Target, an Ig-like C2-type domain of the human receptor tyrosine kinase TYRO3: PFFTVEPKDLAVPPNAPFQLSCEAVGPPEPVTIVWWRGTTKIGGPAPSPSVLNVTGVTQSTMFSCEAHNLKGLASSRTATVH

Starting design, a 77-residue minibinder: MSIYERLKKLAEQDEPDIEEGVKLFKEAAKKVKSERNKARLEIALTLIEEAGESEEDIKNKKEKLKIVSRKVVKDRN

Predicted starting complex, target first:
């Protein structure tokens, strides 16, 4: 799969909720998205496109998504939210 | 033989048997410590189960088994 939207770095106030976006396309469809905070799964599996709603962070935190279809997988860039 | 050596051997096959690969992925998902590798294995199982049985689907299932096996072995530690 190929990313068309990857998560972006953000600067947010402590404990403020925010969103991250991830979209990937085939072929083949369907494409499934899973979300990672460091090494912890915090979203998905869910169909592409996927928006992750996060309740907030208190310190610099790294997020990424991983996209899967029947032919393979791809990992996004890492987004830092501080 | 470790689960990772079994996955490596699966990835080296030209035409892995799908039923045997599925069984190995189910076992591997219980044994890997990485949450990321566990998710990769579980998602692959779901995609293989939900895919059809056309000649192209079978080809894609075999390739998915090989690609995920290589990725899990590469990212073991």
């Amino acid at each position: 799969p190929f990313f068309t939207v990857e998560p972006k770095d953000l600067a947010v106030p402590p404990n403020a909720p925010f969103q991250l976006s991830c979209e990937a396309v085939g072929p083949p469809e369907p494409v499934t998205i899973v979300w990672w905070r460091g090494t912890t799964k915090i979203g998905g599996p869910a169909p592409s496109p996927s928006v992750l709603n996060v309740t907030g962070v208190t310190q610099s935190t790294m997020f990424s998504c991983e996209a899967h279809n029947l032919k393979g997988l791809a990992s996004s860039r890492t987004a830092t939210v501080h | 033989m470790s689960i990772y050596e079994r996955l490596k051997k699966l990835a080296e096959q030209d035409e892995p048997d799908i039923e045997e690969g599925v069984k190995l992925f189910k076992e591997a998902a219980k044994k890997v410590k990485s949450e990321r590798n566990k998710a990769r294995l579980e998602i692959a199982l779901t995609l293989i189960e939900e895919a059809g049985e056309s000649e192209e689907d079978i080809k894609n299932k075999k390739e998915k088994l090989k690609i995920v096996s290589r990725k899990v072995v590469k990212d073991r530690n």

The site combines a strand surface, including target Trp36, Glu66, His68 and Leu73, with the loop from target Asn69 to Gly72. The binder meets it mainly through helices 3 and 4. Nothing here is measured: every structure and outcome is computed. Each candidate is built from the running best and compared with it, and residues belong to the binder unless marked as the target's.

## Candidate 1: L47F

Leu47, on helix 3, rests against target His68 and Asn69. How would binding shift if the binder took on L47F?

Prediction: It would probably strengthen, and this becomes the running best. Phe47 keeps both contacts and adds target Thr32 and Leu70, suggesting that the ring better fills the space between strands and loop.

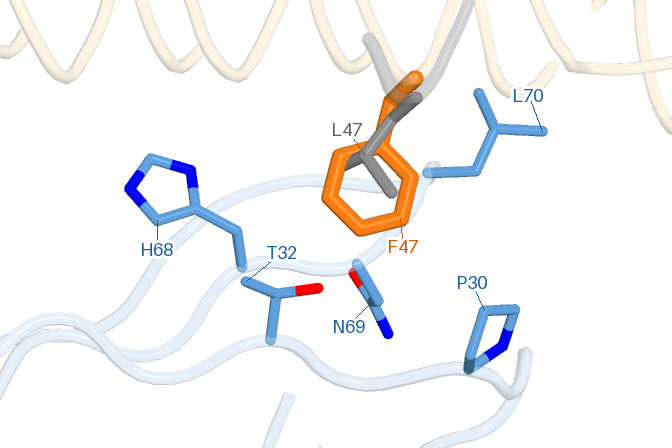
L47F near target Thr32, His68, Asn69 and Leu70, with the old side chain gray, the new one orange and target residues blue. Only one of the repeated predictions is pictured each time, with dashes for its possible hydrogen bonds; the description keeps to bonds found in a majority of the models.

## Candidate 2: E35L

Glu35, on helix 3, lies against target Trp36. If E35L were adopted, would it be worth keeping?

Prediction: No, modelled binding declines, so Glu35 stays. Leucine touches the same tryptophan, and the contacts do not explain the loss.

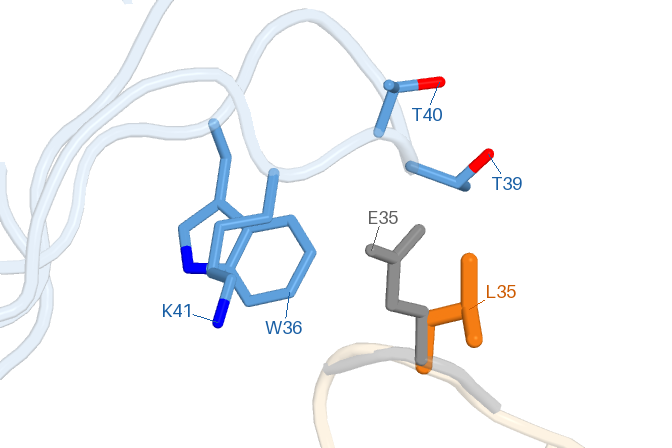
E35L beside target Trp36, Thr40 and Lys41.

## Candidate 3: R40Q/I43E/K71H

On helix 3, Arg40 forms a salt bridge with target Glu66 and touches target His68 and Leu73, while Ile43 meets that same histidine. The binder's Lys71, on helix 4, touches target Leu73. Is binding diminished in the R40Q/I43E/K71H variant?

Prediction: Yes, it is expected to fall sharply, and the set is dropped. No reliable bound arrangement emerges. Losing the salt bridge and putting a charge at a packing position could both contribute.

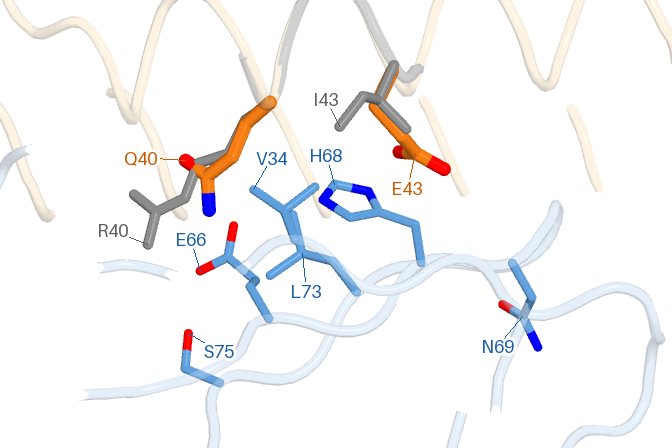
R40Q and I43E overlaid on the earlier design's pose, near target Glu66, His68 and Leu73.

## Candidate 4: I43V

Ile43 leans on target His68, and valine is one carbon smaller. Does the I43V variant lose affinity?

Prediction: Yes, computed affinity is lost, so Ile43 stays. Valine still reaches the histidine, but Lys64 loses its hydrogen bond to target His68 and its packing against target Lys71 and Gly72. The smaller side chain may change how the neighboring helix sits.

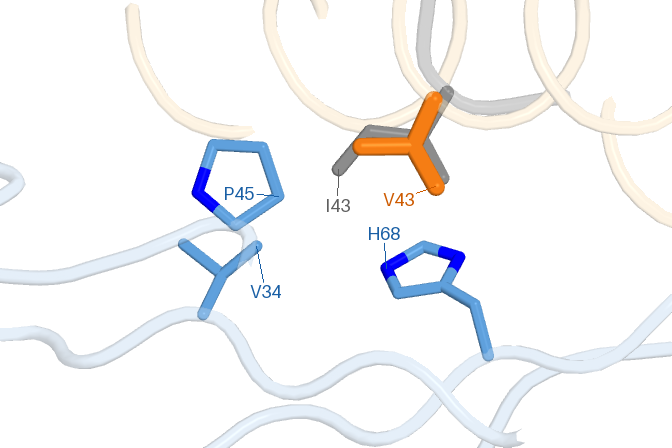
I43V with target Val34, Pro45 and His68.

## Candidate 5: A39F

Ala39, on helix 3, makes contact with target Trp36. Would you expect A39F to loosen the binder's hold?

Prediction: Yes, the modelled hold loosens, and alanine remains. Phe39 adds target Val34, Lys41 and Pro45, but Arg40's packing and Lys64's hydrogen bond with target His68 both disappear. A rigid ring here may gain its contacts at the expense of others.

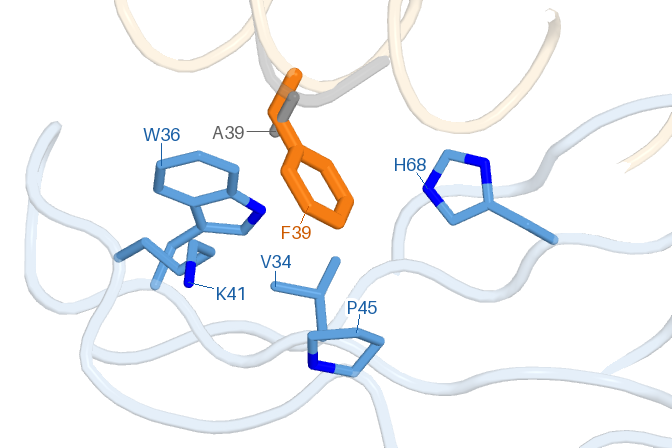
A39F among target Val34, Trp36, Lys41 and Pro45.

## Candidate 6: I48A

Ile48, on helix 3, only grazes target Leu70. How would binding shift with I48A?

Prediction: It would likely weaken greatly, so Ile48 stays. The variant has no dependable placement on the target, which so slight a contact cannot explain. Isoleucine may instead support the binder's own fold.

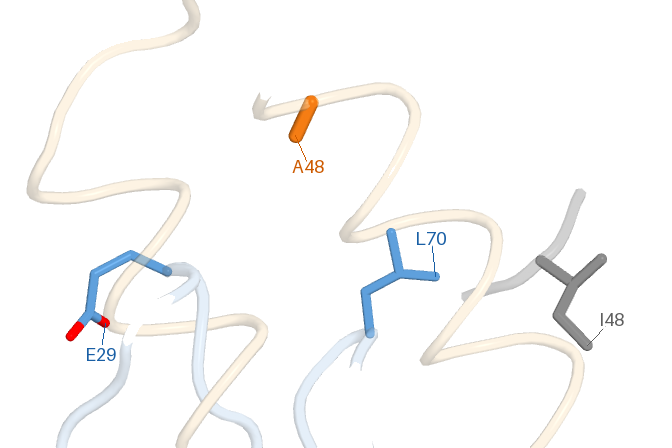
I48A overlaid on the earlier design's pose, near target Glu29 and Leu70.

## Candidate 7: A39M/E63S/K74E

Ala39 touches target Trp36. On helix 4, Glu63 brushes target Lys71, and Lys74 has no lasting target partner. Would A39M/E63S/K74E be worth keeping?

Prediction: Yes, predicted binding improves, and all three enter the running best. Met39 contacts target Val34, Trp36 and Lys41, perhaps because a flexible chain fits where phenylalanine's ring is awkward. Ser63 packs against target Lys71 and hydrogen-bonds to its backbone, as does the backbone of Lys64. Glu74 stays out of the interface. No single substitution can claim the gain.

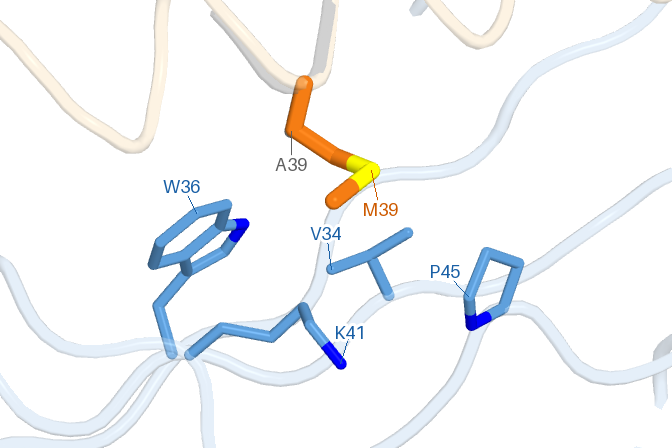
A39M with target Val34, Trp36 and Lys41.

## Candidate 8: R40I/I43M/I48R

Arg40 pairs with target Glu66, Ile43 meets target His68, and Ile48 skims target Leu70. Is binding diminished in the R40I/I43M/I48R variant?

Prediction: Yes, modelled binding is severely diminished, and none is kept. The complex is too uncertain to read contacts from. Removing the salt bridge and replacing Ile48 are both plausible causes.

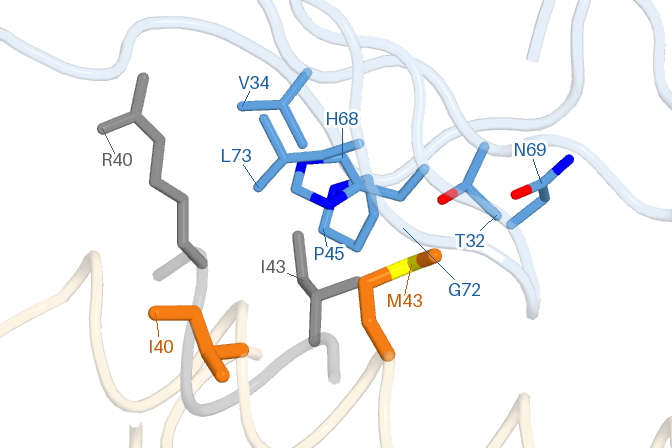
R40I and I43M near target Val34, His68 and Leu73.

## Candidate 9: E35G/R40V/K64R

Glu35 touches target Trp36 and now hydrogen-bonds to the backbone of target Lys41. Arg40 pairs with target Glu66. Lys64, on helix 4, hydrogen-bonds to target His68 and the adjoining loop's backbone. Does E35G/R40V/K64R lose affinity?

Prediction: Yes, a large loss is expected, and the running best stands. No convincing complex forms. The salt bridge is again removed, though glycine may also destabilize helix 3 and Arg64 may fit the loop poorly.

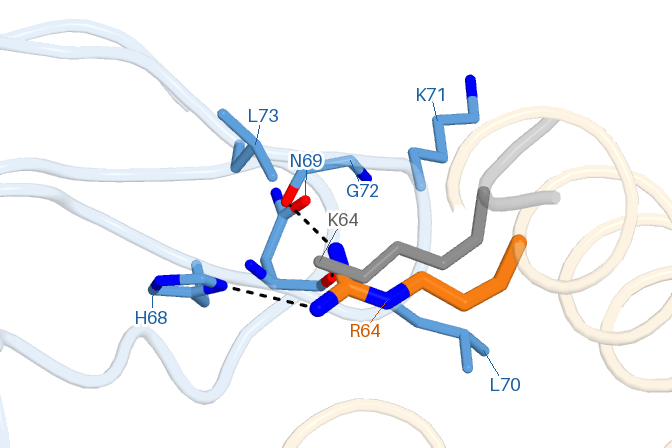
K64R beside the target segment from His68 to Leu73.

## Candidate 10: E35R/R40E/F47W

Glu35 contacts target Trp36 and Lys41, Arg40 pairs with target Glu66, and Phe47 spans target Thr32 and His68 through Leu70. Would you expect E35R/R40E/F47W to loosen the hold?

Prediction: Yes, the computed hold loosens drastically, and the set is discarded. The binder's position is unresolved. Glu40 would plausibly repel target Glu66, so this says little about tryptophan at 47.

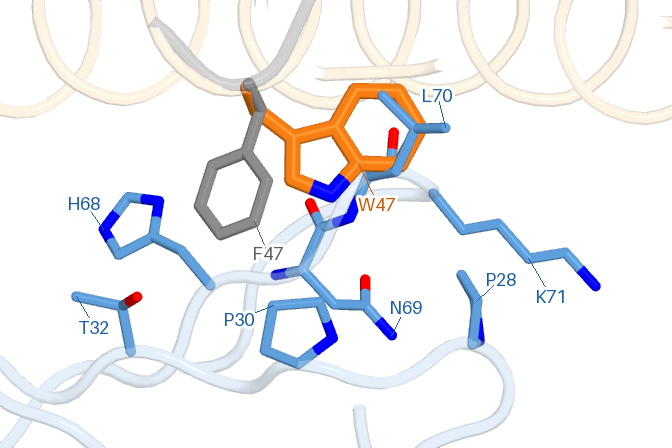
F47W overlaid on the earlier design's pose, near target Thr32, His68 and Leu70.

## Candidate 11: S63E/K64N/K71R

Ser63 hydrogen-bonds to the backbone of target Lys71, and Lys64 to target His68 and the loop. The binder's Lys71 rests on target Leu73. How would binding shift with S63E/K64N/K71R?

Prediction: It would probably strengthen, making this the running best. Asn64 hydrogen-bonds to the backbone of target Asn69 and Leu70, Arg71 adds a hydrogen bond to target Ser75, and the restored Glu63 simply lies against target Lys71. Several contacts go, including position 64's bond to target His68. A short amide may suit the loop's backbone, but its effect is not isolated.

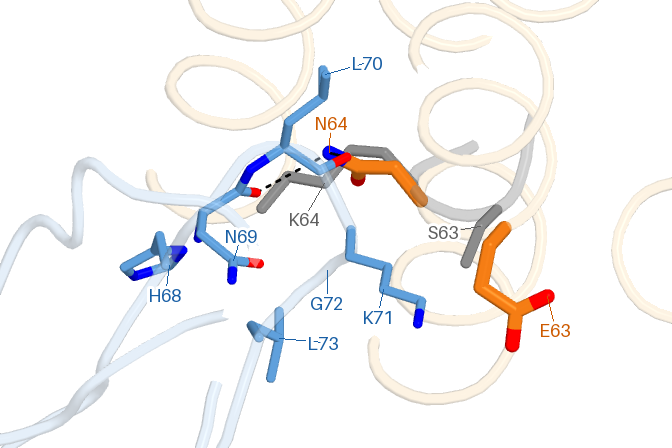
K64N and S63E along target Asn69, Leu70, Lys71 and Gly72.

## Candidate 12: F47Y

Phe47 sits against target Thr32, His68, Asn69 and Leu70. If F47Y added a hydroxyl to that ring, would it be worth keeping?

Prediction: Not especially; computed binding barely changes, and Phe47 stays. Tyr47 keeps the packing and hydrogen-bonds to target Thr32 and the backbone of target Pro30, Thr32 and His68. Those bonds may only repay the cost of taking the hydroxyl out of water.

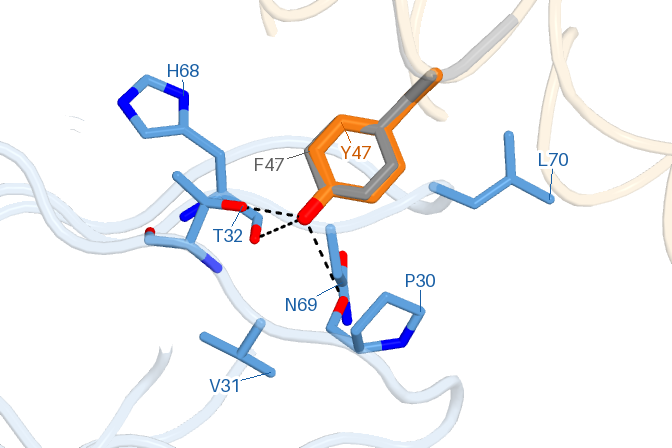
F47Y with target Pro30, Thr32 and His68.

## Candidate 13: I43L/I48M/N60I

Ile43 touches target His68, Ile48 grazes target Leu70, and Asn60, on helix 4, meets target Leu70 and Lys71. Is binding diminished in the I43L/I48M/N60I variant?

Prediction: No, it is expected to be about the same, and the running best is unchanged. Each new residue keeps its predecessor's partners, and Leu43 adds target Pro45, while Asn64 loses some loop contacts. Similar bulk may be enough here, or gains and losses may cancel.

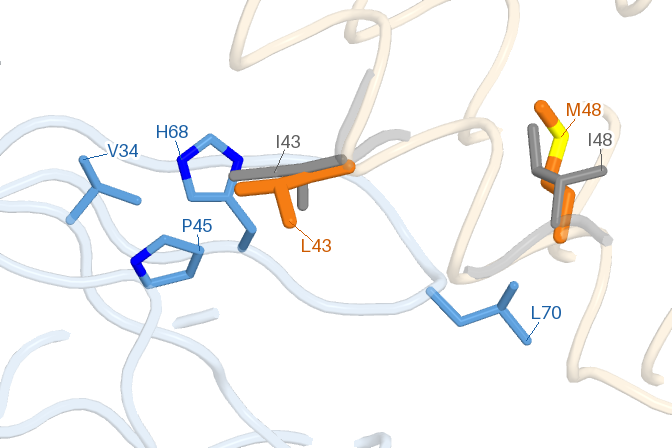
I43L and I48M near target Pro45, His68 and Leu70.

## Candidate 14: R40V

Arg40 lies against target Leu73 and forms its salt bridge with target Glu66. Does the R40V variant lose affinity?

Prediction: Yes, predicted affinity drops steeply, so Arg40 stays. Valine keeps only target Leu73, and Arg36 loses its hydrogen bond to target Ser64. Arg71 picks up a salt bridge to target Glu66 without making up the loss. This lone substitution suggests that a long, positive side chain matters specifically at 40.

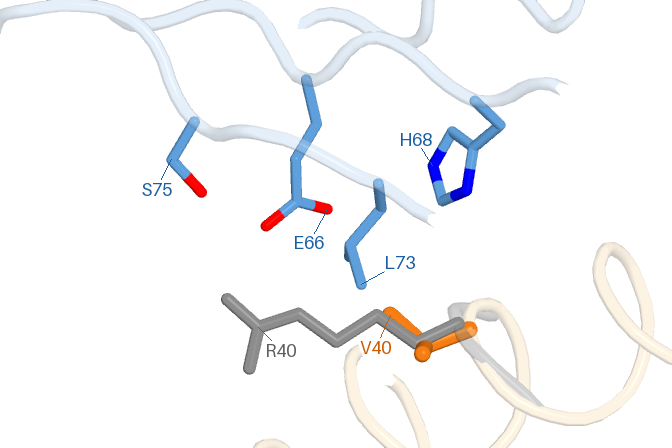
R40V beside target Glu66 and Leu73.

## Candidate 15: R36E/F47V/E63D

Arg36, on helix 3, packs against target Trp36, hydrogen-bonds to target Ser64 and pairs with target Glu66. Phe47 spans the target's strands and loop, and Glu63 touches target Lys71. Would you expect R36E/F47V/E63D to loosen the hold?

Prediction: Yes, the modelled hold is far looser, and none carries forward. Glu36 loses both polar links, and Val47 reaches only target Leu70, while Asp63 keeps its partner. Charge reversal and the missing ring are both likely contributors.

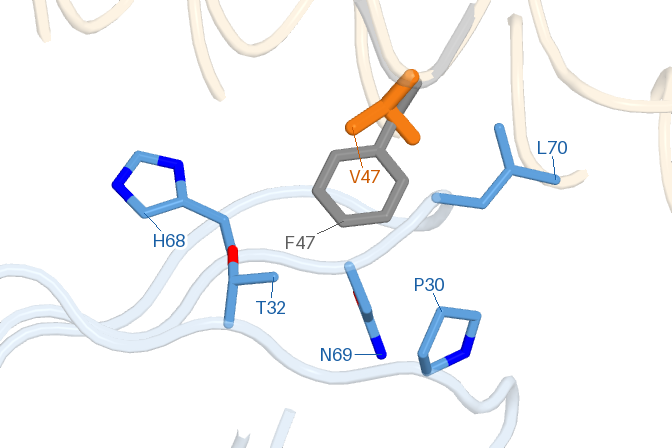
F47V with target Thr32, His68, Asn69 and Leu70.

## Candidate 16: R71K

Arg71 touches target Leu73 and hydrogen-bonds to target Ser75. How would binding shift if R71K restored the original lysine?

Prediction: It would probably not shift, and Arg71 remains. Lysine keeps the packing without the hydrogen bond, so that bond seems to add little. This points toward positions 63 and 64 as the source of candidate 11's gain.

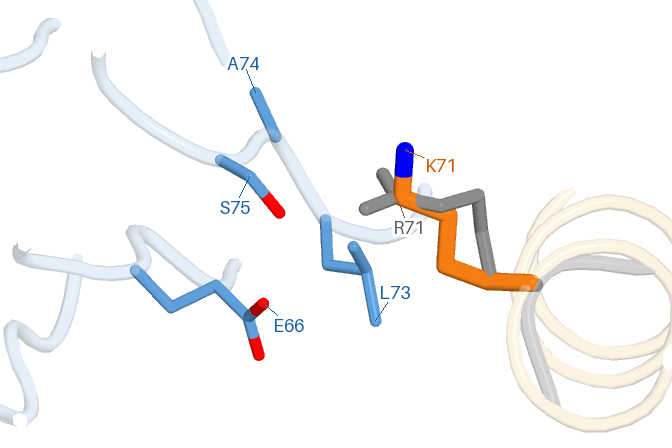
R71K beside target Leu73 and Ser75.

## Candidate 17: F47L/N60Y/N64Y

Phe47 covers target Thr32 and His68 through Leu70, Asn60 touches target Leu70 and Lys71, and Asn64 bonds to the loop's backbone. Would F47L/N60Y/N64Y be worth adopting?

Prediction: No, computed binding declines sharply, and the set is dropped. Leu47 gives up target Thr32 and Leu70, Tyr60 also loses that leucine, and Tyr64 makes none of the backbone bonds. The loop probably suffers from losing packing and polar contacts together.

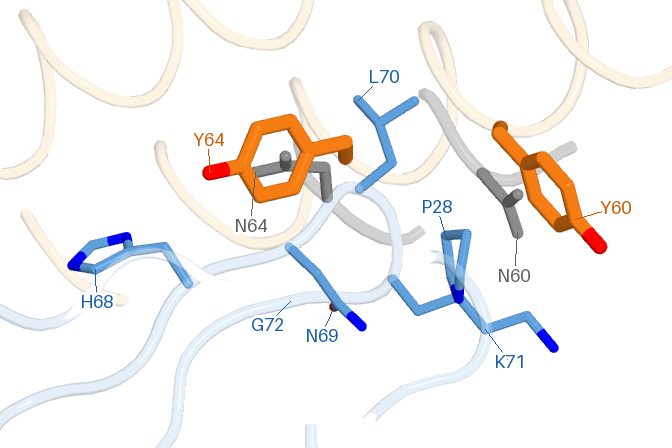
N64Y and N60Y near target Asn69, Leu70 and Lys71.

## Candidate 18: R36A/R40T/E63D

Arg36 and Arg40 both form salt bridges with target Glu66, while Glu63 touches target Lys71. Is binding diminished in the R36A/R40T/E63D variant?

Prediction: Yes, it is predicted to be much weaker, and the running best stands. Ala36 retains only target Trp36, Thr40 scarcely reaches target Glu66 and Leu73, and Asp63 keeps its contact. Losing both salt bridges is the likeliest cause.

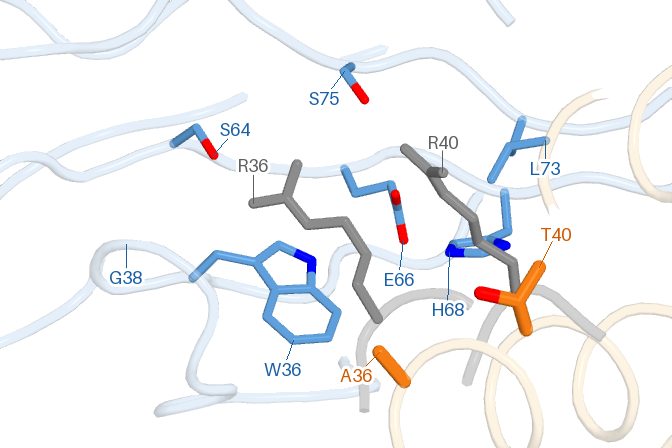
R40T and R36A with target Trp36, Ser64, Glu66 and Leu73.

## Candidate 19: F47L/K62E/N64Y

Phe47 and Asn64 both engage target Asn69 and Leu70, while Lys62, on helix 4, has no regular target contact. Does F47L/K62E/N64Y lose affinity?

Prediction: Yes, modelled affinity falls a long way, and none is kept. Leu47 again loses target Thr32 and Leu70. Tyr64 trades the backbone bonds for one to target His68, and Glu62 stays uninvolved. The overlap with candidate 17 implicates F47L and N64Y, without showing how much tyrosine adds to the loss.

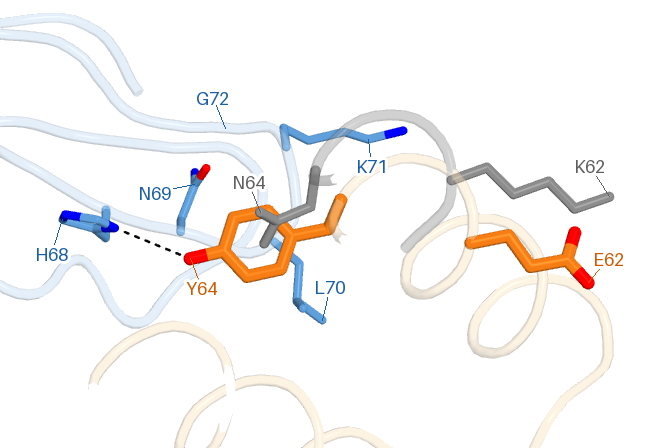
N64Y and K62E with the target segment from His68 to Gly72.

## The overall best

Candidate 11 is the overall best, with far stronger predicted binding than the start. It carries A39M/L47F/K64N/K71R/K74E, with position 63 back at glutamate.

Final sequence: MSIYERLKKLAEQDEPDIEEGVKLFKEAAKKVKSERNKMRLEIALTFIEEAGESEEDIKNKKENLKIVSRRVVEDRN

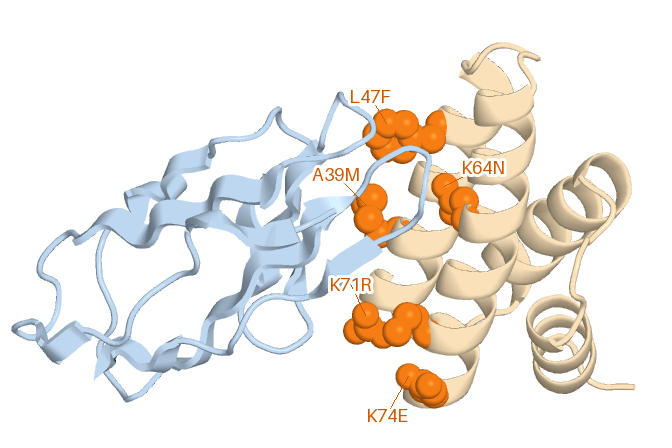
The whole final complex, with the target pale blue, the binder pale orange and side chains that differ from the start as orange spheres.

## What this target wants

On helix 3, the predictions most clearly favor arginine at 40, paired with target Glu66, and phenylalanine or tyrosine at 47, reaching from target Thr32 to Leu70. They also favor Glu35 over leucine, and hydrophobic side chains about the size of isoleucine at 43 and 48.

Other preferences rest on combined substitutions and are less certain: Arg36 as another partner for target Glu66, flexible Met39 against target Trp36, and compact Asn64 on helix 4, bonding to the target loop's backbone. Either lysine or arginine serves at 71, against target Leu73.

The predictions argue against removing positive charge near target Glu66, shrinking positions 43, 47 or 48, and placing a bulky ring at 39 or, more tentatively, 64. Extra contacts alone are a poor guide, since Phe39 and Tyr47 both add them without improving predicted binding.